# Side-chain replacements in an antibody Fv against a DUF1902 protein

The surface covered by this antibody Fv consisted of several strands, their adjoining loops and one face of a helix on a DUF1902 domain-containing protein from Pseudomonadota. The strands mixed acidic and hydrophobic side chains, while the helix presented charged residues beside a nonpolar patch. All structures and binding effects described here came from computation, and none was measured.

Target sequence: MPTGKMIHVKAIWDDEANVWVAESDDIPGLITEASGWERLMEKLRVLIPELLEANGMLEEGTESEIPFHLLGERRETIHYRAA

Starting Fv: VH: EVQLLESGGGLVQPGGSLRLSCAASGFTLSDYGMSWVRQAPGKGLEWVSSISRVRSHPYYADSVKGRFTISRDNSKNTLYLQMNSLRAEDTAVYYCARIKLDYDVEGSYLDVWGQGTTVTVSS VL: QAVLTQPASLSASPGASASLTCTLRSGLSVVKDVIYWYQQKPGSPPQYLLRYYSDSNKQQGSGVPSRFSGSKDASANAGILLISGLQSEDEADYYCMIEDVDRLVFGGGTKLTVL

The predicted pose of the binder on its target:
Amino acid sequence: MPTGKMIHVKAIWDDEANVWVAESDDIPGLITEASGWERLMEKLRVLIPELLEANGMLEEGTESEIPFHLLGERRETIHYRAA
Amino acid sequence: EVQLLESGGGLVQPGGSLRLSCAASGFTLSDYGMSWVRQAPGKGLEWVSSISRVRSHPYYADSVKGRFTISRDNSKNTLYLQMNSLRAEDTAVYYCARIKLDYDVEGSYLDVWGQGTTVTVSS
Amino acid sequence: QAVLTQPASLSASPGASASLTCTLRSGLSVVKDVIYWYQQKPGSPPQYLLRYYSDSNKQQGSGVPSRFSGSKDASANAGILLISGLQSEDEADYYCMIEDVDRLVFGGGTKLTVL
């Protein structure tokens, strides 16, 4: 694989459900959620290689690094009261 | 009060199908992830399937993947488990349970359980 | 190879303590996992008891008596449910649970008998 190909994962904070929801156009079938960033990262470390293998996107019998970008988006409102 | 009530269990032959229902009251089903957990006679708890709150994404135990389908109908406030190609080892009490977020550890657990419905797969 | 291993049964006297173990298989670390505990009395669905991550990050379920507590034994790779001051109503099956990515995993359960 060309070294310039990067796997992109986008995580969006759902403020009604209070979870990060992660998915990727580069990995068919990837969707997961977690209430915290560290837990989301832990899930992705397991799910990404599993789904790449299941989709036939990994070379068989190869140990390698799988670089990916995780981009998070969270919109917030700060409630402020001036004294 | 928050309650879950399963129904649809019964006696079925191997290879048959059943659809279990779980009626939720006292809360809006679509605000939560949900799970099915089963317990064979005299045995322990076995997670079967979950459905996420956001995007209603299904997850399955390997033992049921491809045969069982979890779904929900938010207009009826009801969770379902469609069970096809049933086997003797699917004989169990099936519980539905509500997933509660545990923010302090970024985890989740099952905070509300139904009474269960019994599925018997026998010739 | 079971992910979580619990002894099948345990007996203890009223007023004593019972220590119920939940051992994670090799490749998993109890230090990194949150251990959730459930109680199931005969003829009833399970009920959430408590979970333990660390002494500073633990949670008691609603209405669960303080004589139920959690801990970990890192050298044994095990979570522990401690029940002190045992009462006859504590006779039940006890299950540990962890989250494995998006799957829930239960131990086999321990039947606690209060003699």
């Amino acid at each position: 694989m060309p070294t310039g190909k990067m796997i992109h994962v986008k995580a969006i904070w759902d403020d009604e459900a209070n979870v990060w929801v992660a998915e990727s156009d580069d990995i068919p079938g990837l969707i997961t959620e977690a209430s915290g960033w560290e837990r989301l990262m832990e899930k992705l470390r397991v799910l990404i290689p599993e789904l790449l293998e299941a989709n036939g996107m990994l070379e068989e019998g190869t140990e390698s690094e799988i670089p990916f970008h995780l981009l998070g988006e969270r919109r917030e409102t700060i409630h402020y009261r001036a004294a | 009060e928050v309650q879950l009530l399963e129904s649809g269990g019964g006696l079925v032959q191997p290879g048959g199908s059943l659809r279990l229902s779980c009626a939720a009251s006292g809360f809006t089903l679509s605000d939560y992830g949900m799970s099915w957990v089963r317990q064979a006679p005299g045995k322990g708890l076995e997670w079967v399937s979950s459905i996420s709150r956001v995007r209603s994404h299904p997850y399955y135990a390997d033992s049921v993947k491809g045969r069982f389908t979890i779904s929900r109908d938010n207009s009826k406030n009801t969770l379902y488990l469609q069970m096809n190609s049933l086997r003797a080892e699917d004989t169990a009490v099936y519980y539905c349970a509500r997933i509660k977020l545990d923010y302090d550890v970024e985890g989740s657990y099952l905070d509300v359980w139904g009474q269960g419905t019994t599925v018997t797969v026998s010739s | 190879q079971a992910v979580l291993t619990q002894p099948a049964s345990l007996s203890a006297s009223p007023g004593a303590s019972a220590s119920l173990t939940c051992t994670l298989r090799s490749g998993l670390s109890v230090v990194k996992d949150v251990i959730y505990w459930y109680q199931q009395k005969p003829g009833s669905p399970p009920q959430y008891l408590l979970r333990y991550y660390s002494d500073s990050n633990k949670q008691q379920g609603s209405g669960v008596p303080s004589r139920f507590s959690g801990s970990k034994d890192a050298s044994a790779n095990a979570g522990i449910l401690l029940i002190s001051g045992l009462q006859s109503e504590d006779e039940a099956d006890y299950y540990c649970m962890i989250e494995d990515v998006d799957r829930l995993v239960f131990g086999g359960g321990t039947k606690l008998t209060v003699l």

Numbering is sequential along each chain and follows no antibody scheme. Antibody residues are marked heavy or light, and all others belong to the target.

At the start, CDR-H2 lay against the strands and the loop holding target E16 and A17. CDR-H3 reached from target N18 and V19 across S35 and G36 to R39 in the helix. CDR-L3 met the helix at target K43, V46 and L47 and hydrogen-bonded to T32. Each variant was compared with the template, meaning the best design up to that point.

## Heavy R55K

Heavy R55K was classified as affinity-enhancing in the prediction. In CDR-H2, the arginine had formed a salt bridge with target E23 and rested against I31. Lysine kept both interactions and added packing against V21 and E23. Its slimmer tip may have fitted this partly hydrophobic strand surface better while still supplying a positive charge. The variant became the template.

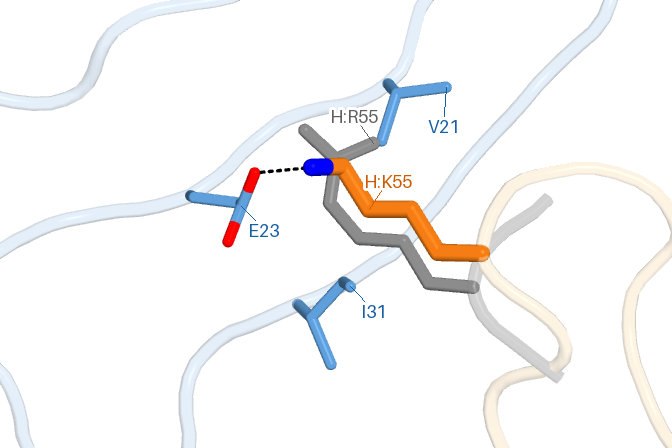
Heavy R55K near target V21, E23 and I31, with the old side chain in gray, the new one in orange and target residues in blue. Only one of the repeated predictions is pictured each time, with dashes for its possible hydrogen bonds; the text goes by what most predictions agree on, which may be fewer bonds.

## Heavy E106L

Once heavy E106L was in the sequence, predicted affinity was far lower. The CDR-H3 glutamate had lain against target G36 and R39 and hydrogen-bonded to the R39 backbone. The leucine variant could not be placed reliably, so its contacts were unknown. A hydrocarbon side chain cannot accept a hydrogen bond, which plausibly made it a poor partner for exposed backbone.

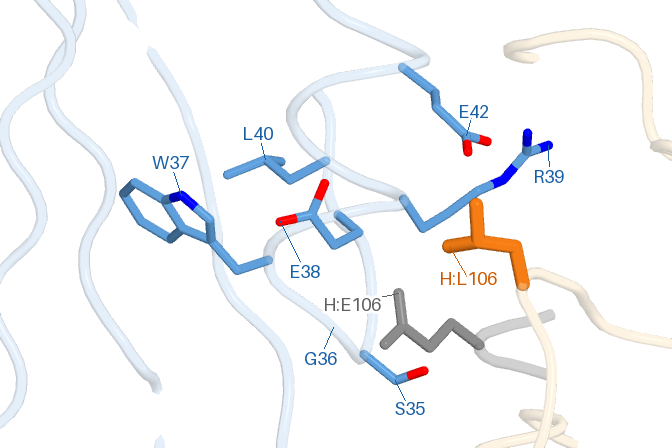
Heavy E106L, overlaid on the earlier design's pose, with target S35 through L40 and E42.

## Light V101M

For the light V101M variant, modelled binding deteriorated sharply. The valine in CDR-L3 had nestled against target K43, V46 and L47 on the helix. No trustworthy arrangement of the complex emerged with methionine. A long, flexible side chain may have been a poor substitute for a compact, branched one in this particular template.

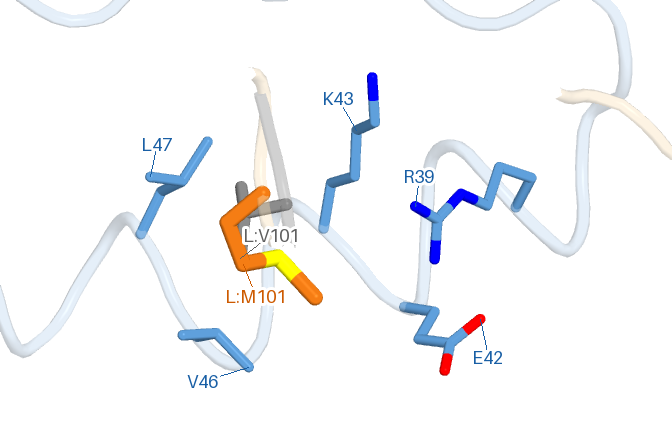
Light V101M beside target R39, E42, K43, V46 and L47.

## Heavy G107R

Once heavy G107R was made, the computed interaction with the target was greatly strengthened. The CDR-H3 glycine had only grazed target S35, whereas arginine lay against R39, despite bringing like charges together. Light E99 gained a salt bridge to R39 and a hydrogen bond to it from its own backbone, and heavy Y103 gained a hydrogen bond to the A17 backbone. Heavy L101 lost contact with V19, and heavy E106 lost its bond to the R39 backbone.

Arginines can stack through their flat ends, especially with a carboxylate nearby to offset the charge. Light E99 may have played that part, which would make the gain a property of the whole cluster around R39. The template now carried heavy R55K + heavy G107R.

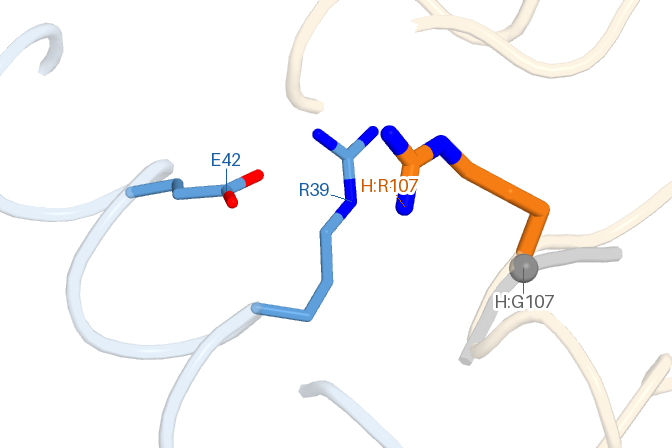
Heavy G107R with target R39 and E42.

## Heavy H57D

The prediction classed heavy H57D as strongly affinity-reducing. This CDR-H2 histidine had leaned on target I31, and the aspartate variant gave no dependable binding geometry. A likely cost was trading a ring that could cover a hydrophobic side chain for a small charged group that prefers water.

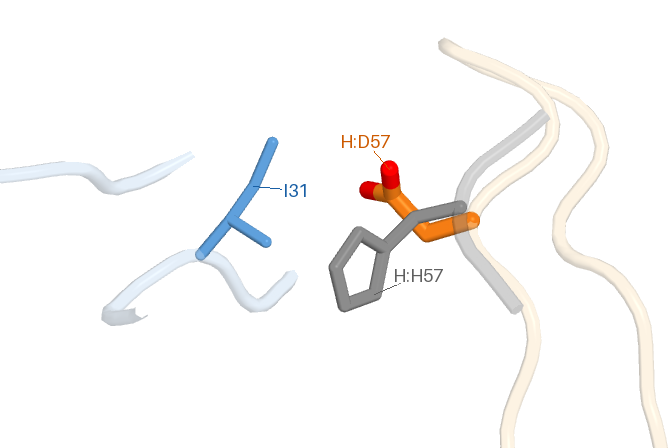
Heavy H57D next to target I31.

## Heavy R53Q

With heavy R53Q in the sequence, expected affinity was essentially unchanged. Glutamine kept this CDR-H2 position against target A17 but lacked the arginine's hydrogen bond to the E16 backbone. Heavy K55 lost its packing with E23 and I31, and heavy Y103 its bond to A17. Meanwhile, heavy L101 returned to V19 and heavy E106 regained its bond to the R39 backbone. These changes apparently balanced out, and the template kept arginine.

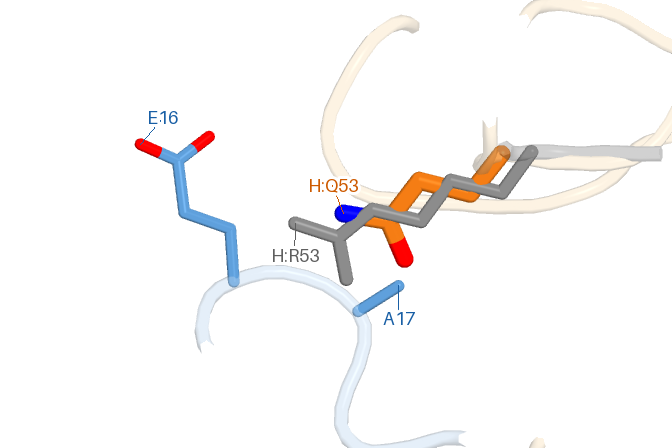
Heavy R53Q with target E16 and A17.

## Heavy R53P + heavy R107V

For heavy R53P + heavy R107V, binding was predicted to deteriorate severely. Proline lost the bond to the target E16 backbone and only skimmed A17 and E33, while valine hardly reached R39. Heavy V54 lost its packing with D14, as did heavy K55 with E23 and I31.

A new hydrogen bond from heavy S52 to E33 and contact between heavy L101 and S35 evidently did not compensate. Proline may have distorted CDR-H2, and valine may have been too short, but their effects could not be separated.

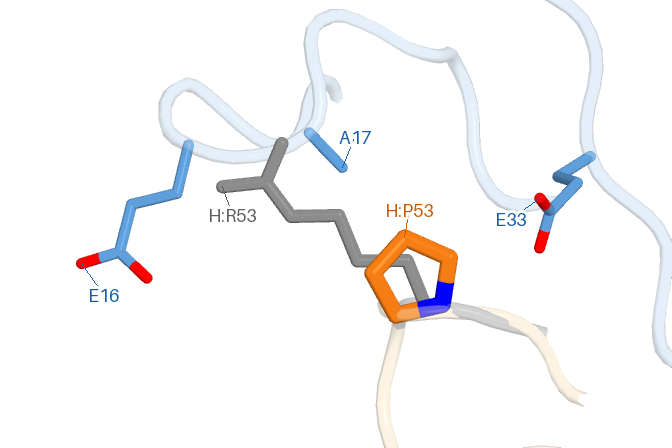
Heavy R53P with target E16, A17 and E33.

## Heavy E106N

Once heavy E106N was made, the modelled interaction was badly undermined. Glutamate had rested against target G36 and R39. Asparagine still met R39 and formed hydrogen bonds to S35 and the G36 backbone, so the contacts alone did not explain the drop. Losing a negative charge near both target R39 and heavy R107 may have outweighed the new bonds.

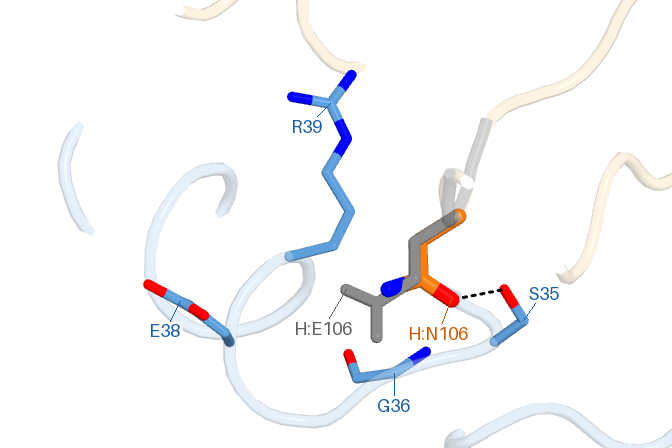
Heavy E106N among target S35, G36, E38 and R39.

## Heavy R107W

Heavy R107W fell into the strongly affinity-reducing class, as computed. Tryptophan lay against target R39, as arginine had, and removed the pairing of like charges. However, heavy E106 lost contact with G36, and the light E99 backbone lost its hydrogen bond to R39. The bulky ring seemed to preserve the direct contact at the expense of the surrounding ones.

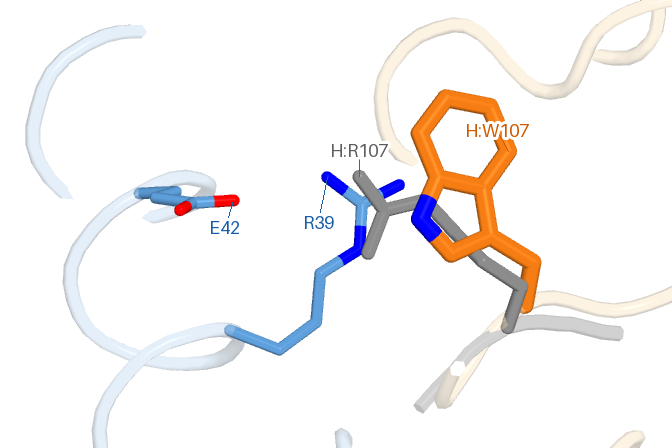
Heavy R107W beside target R39 and E42.

## Light E99D + light V101M

Once light E99D + light V101M were in the sequence, predicted affinity stayed about the same. The shorter aspartate in CDR-L3 scarcely reached target R39, giving up the glutamate's backbone hydrogen bond and its salt bridges to R39 and K43. Methionine contacted R39, E42 and K43, leaving the V46 and L47 patch that valine had covered.

Heavy E106 exchanged packing against G36 for hydrogen bonds to S35 and the G36 backbone. Heavy K55 lost its packing with E23, and light D102 its bond to T32. Methionine alone had been very costly on an earlier template, so its effect apparently depended on its neighbours. Neither replacement was kept.

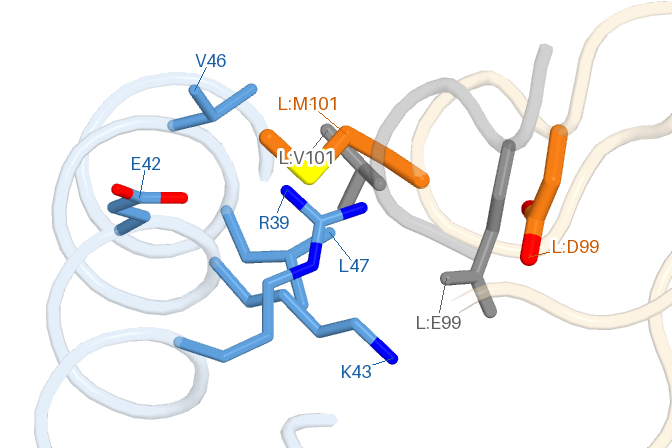
Light E99D + light V101M with target R39, E42, K43, V46 and L47.

## Heavy Y59R

For the heavy Y59R variant, modelled binding persisted largely unchanged. The CDR-H2 tyrosine had made only glancing contact with target I31 and T32, and arginine formed a hydrogen bond to the I31 backbone. At the edge of an interface, such a bond may do little more than replace one to water. Tyrosine stayed in the template.

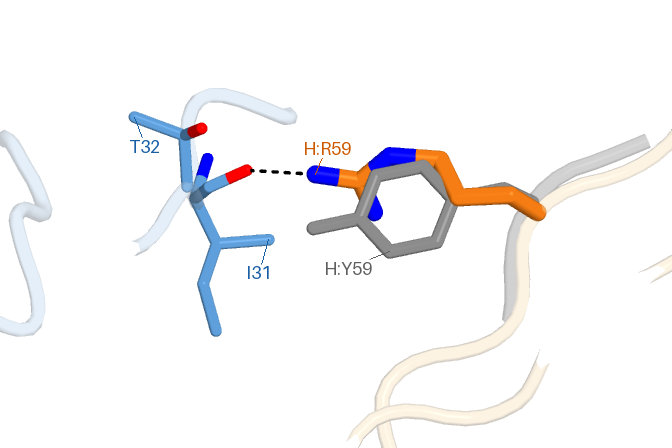
Heavy Y59R near target I31 and T32.

## Heavy R107D

Making heavy R107D severely undermined the predicted interaction. Aspartate turned the like-charge contact with target R39 into a salt bridge, which in isolation would look favorable. Yet the light E99 backbone lost its bond to R39, heavy E106 left G36, and heavy R53 lost its bond to the E16 backbone. The wider arrangement supported by arginine was probably worth more than the new charge pair.

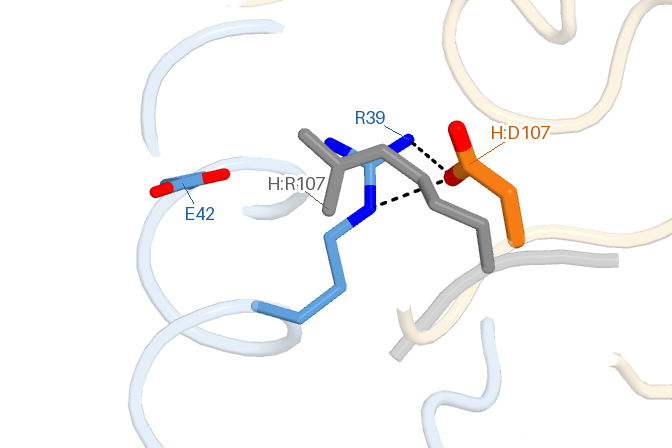
Heavy R107D with target R39 and E42.

## Light E99D + light V101P

The computed classification of light E99D + light V101P was affinity-reducing. Aspartate retained the backbone hydrogen bond and salt bridge to target R39, but not the bridge to K43. Proline touched R39, K43 and V46 and no longer reached L47. Reduced cover of the hydrophobic patch, the missing bridge or a stiffer CDR-L3 could each have contributed.

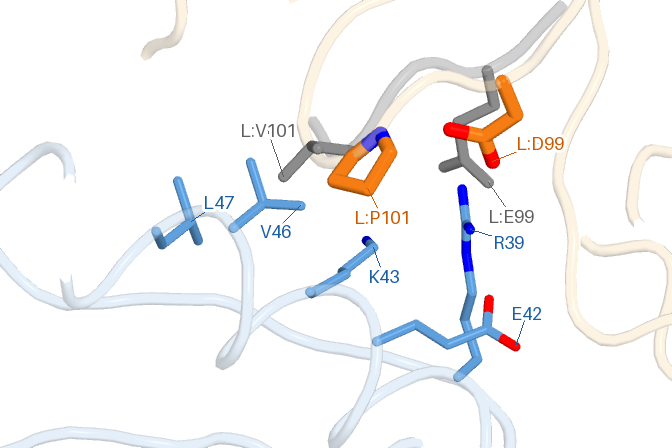
Light E99D + light V101P beside target R39, E42, K43, V46 and L47.

## Heavy Y103E

With heavy Y103E in place, expected affinity was about level with the template's. The CDR-H3 tyrosine had packed against target N18 and S35 and hydrogen-bonded to the A17 backbone. Glutamate bonded to N18 instead, and heavy K55 lost its packing with E23. Heavy L101 gained contact with V19 and S35, perhaps making up for the missing ring. The replacement was not carried forward.

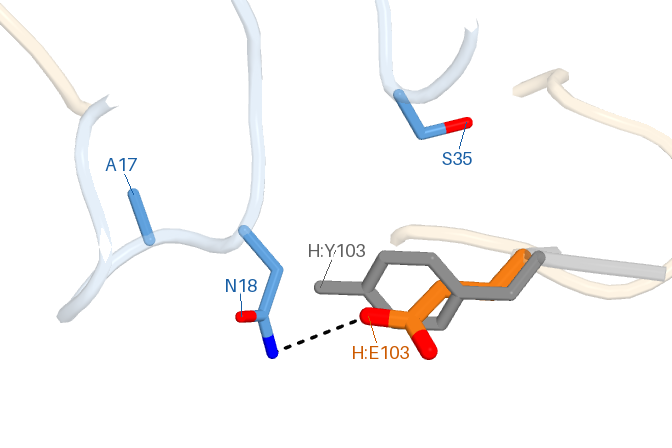
Heavy Y103E with target A17, N18 and S35.

## Heavy R53W

For the heavy R53W variant, predicted binding deteriorated. Tryptophan stayed against target A17 but lost the hydrogen bond to the E16 backbone, and heavy K55 lost its packing with E23 and I31. Glutamine had incurred these losses too, but with gains in CDR-H3. Their absence here may explain the different outcome.

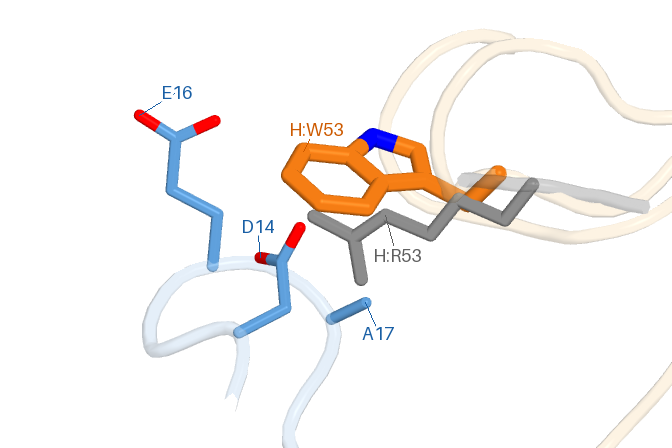
Heavy R53W near target D14, E16 and A17.

## Heavy R107E

Once heavy R107E was made, the computed interaction was weakened. Glutamate replaced the arginine's packing with a salt bridge to target R39, but the light E99 backbone again lost its bond to that residue. Packing of heavy E106 with G36 and of heavy K55 with E23 also disappeared. The penalty was smaller than with aspartate, possibly because a longer side chain adjusts more easily, but neither acid matched arginine.

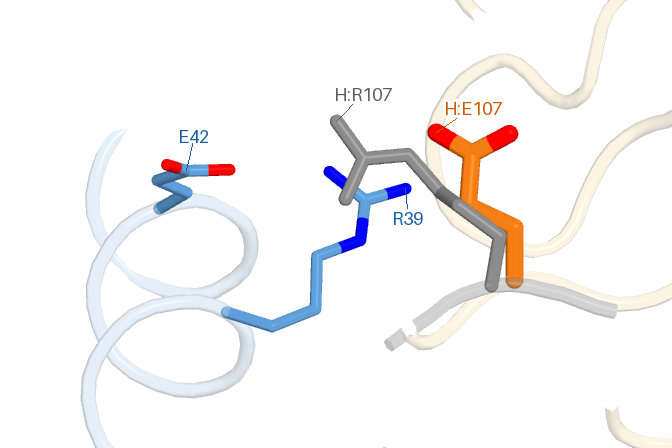
Heavy R107E beside target R39 and E42.

## Light E99W

Light E99W was predicted to be strongly affinity-reducing. Its backbone still hydrogen-bonded to target R39, but the salt bridges to R39 and K43 went with the carboxylate. The Fv shifted on the target, heavy Y103 lost its bond to A17, and heavy E106 came away from R39. Both the lost charge and the added bulk probably mattered beside this basic stretch of helix.

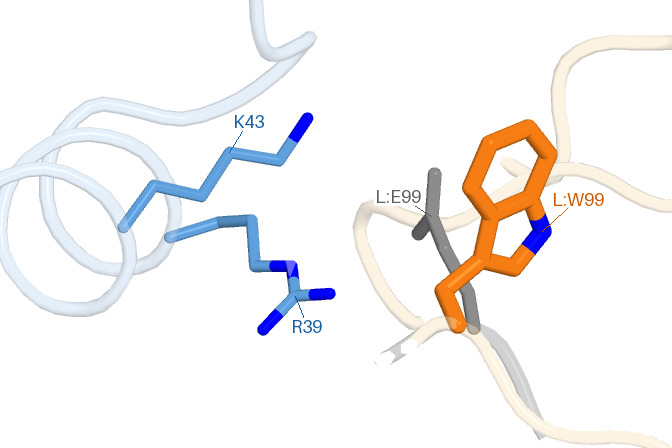
Light E99W with target R39 and K43.

## Heavy E106D + light V101I

Once heavy E106D + light V101I were in the sequence, predicted affinity was higher. Where glutamate had rested on target G36 and R39, aspartate packed against A34, S35 and R39. It also hydrogen-bonded to the S35 side chain and the backbones of S35 and G36. Isoleucine kept the valine's contacts with K43, V46 and L47.

Aspartate offers the short reach of asparagine with the charge of glutamate, which may have suited this loop. Isoleucine retains valine's branching and may have filled the helix patch more fully. Neither was tested alone, so the credit belonged to the pair, and both were kept.

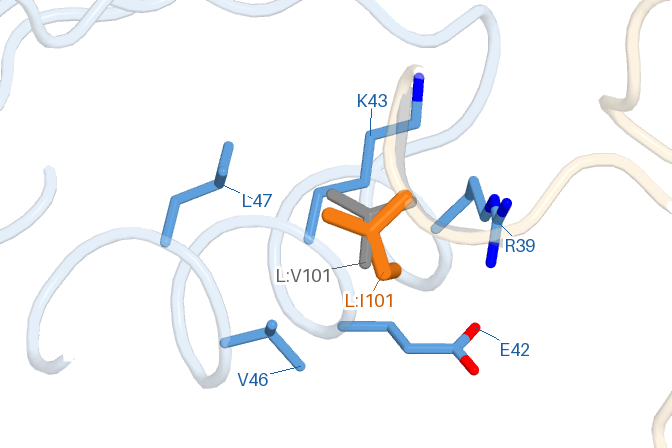
Light V101I with target R39, E42, K43, V46 and L47.

## Heavy R55K + heavy E106D + heavy G107R + light V101I

The best design overall combined these replacements. It was predicted to bind far better than the starting Fv, and its interface was modelled with confidence.

Final Fv: VH: EVQLLESGGGLVQPGGSLRLSCAASGFTLSDYGMSWVRQAPGKGLEWVSSISRVKSHPYYADSVKGRFTISRDNSKNTLYLQMNSLRAEDTAVYYCARIKLDYDVDRSYLDVWGQGTTVTVSS VL: QAVLTQPASLSASPGASASLTCTLRSGLSVVKDVIYWYQQKPGSPPQYLLRYYSDSNKQQGSGVPSRFSGSKDASANAGILLISGLQSEDEADYYCMIEDIDRLVFGGGTKLTVL

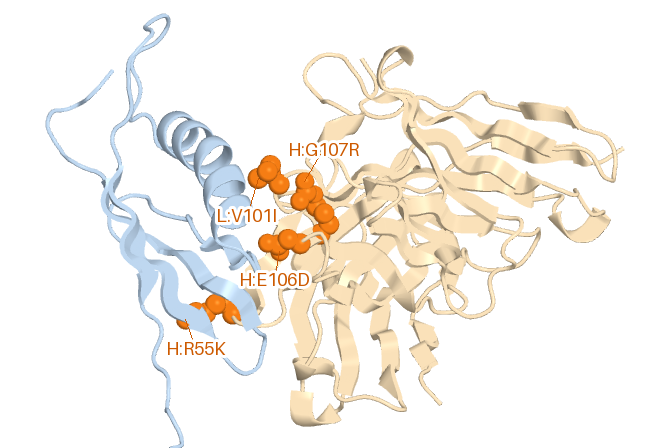
The whole final complex, with the target in pale blue, the Fv in pale orange and side chains that differ from the start as orange spheres.

## What this target wants from a binder

Around target R39, the predictions favored arginine at heavy 107 accompanied by acids at heavy 106 and light 99. The best combination had aspartate at heavy 106, bonded to the S35 and G36 loop, and glutamate at light 99, reaching both R39 and K43. Further along the helix, they favored a branched hydrophobic residue at light 101 against V46 and L47. Light D102 also paired with K43, though it was never varied.

On the strands, they favored lysine at heavy 55 beside target E23 and histidine over aspartate at heavy 57 against I31. There was more freedom elsewhere, since heavy R53Q, heavy Y59R and heavy Y103E were each roughly neutral.

The predictions argued against uncharged residues at heavy 106, tryptophan at heavy 53, heavy 107 or light 99, and both proline-containing combinations. Methionine at light 101 was risky and dependent on context. They also disfavored acids at heavy 107 even though these formed a salt bridge with R39, which suggested that a charge pair here should be judged together with the neighbouring contacts it displaces.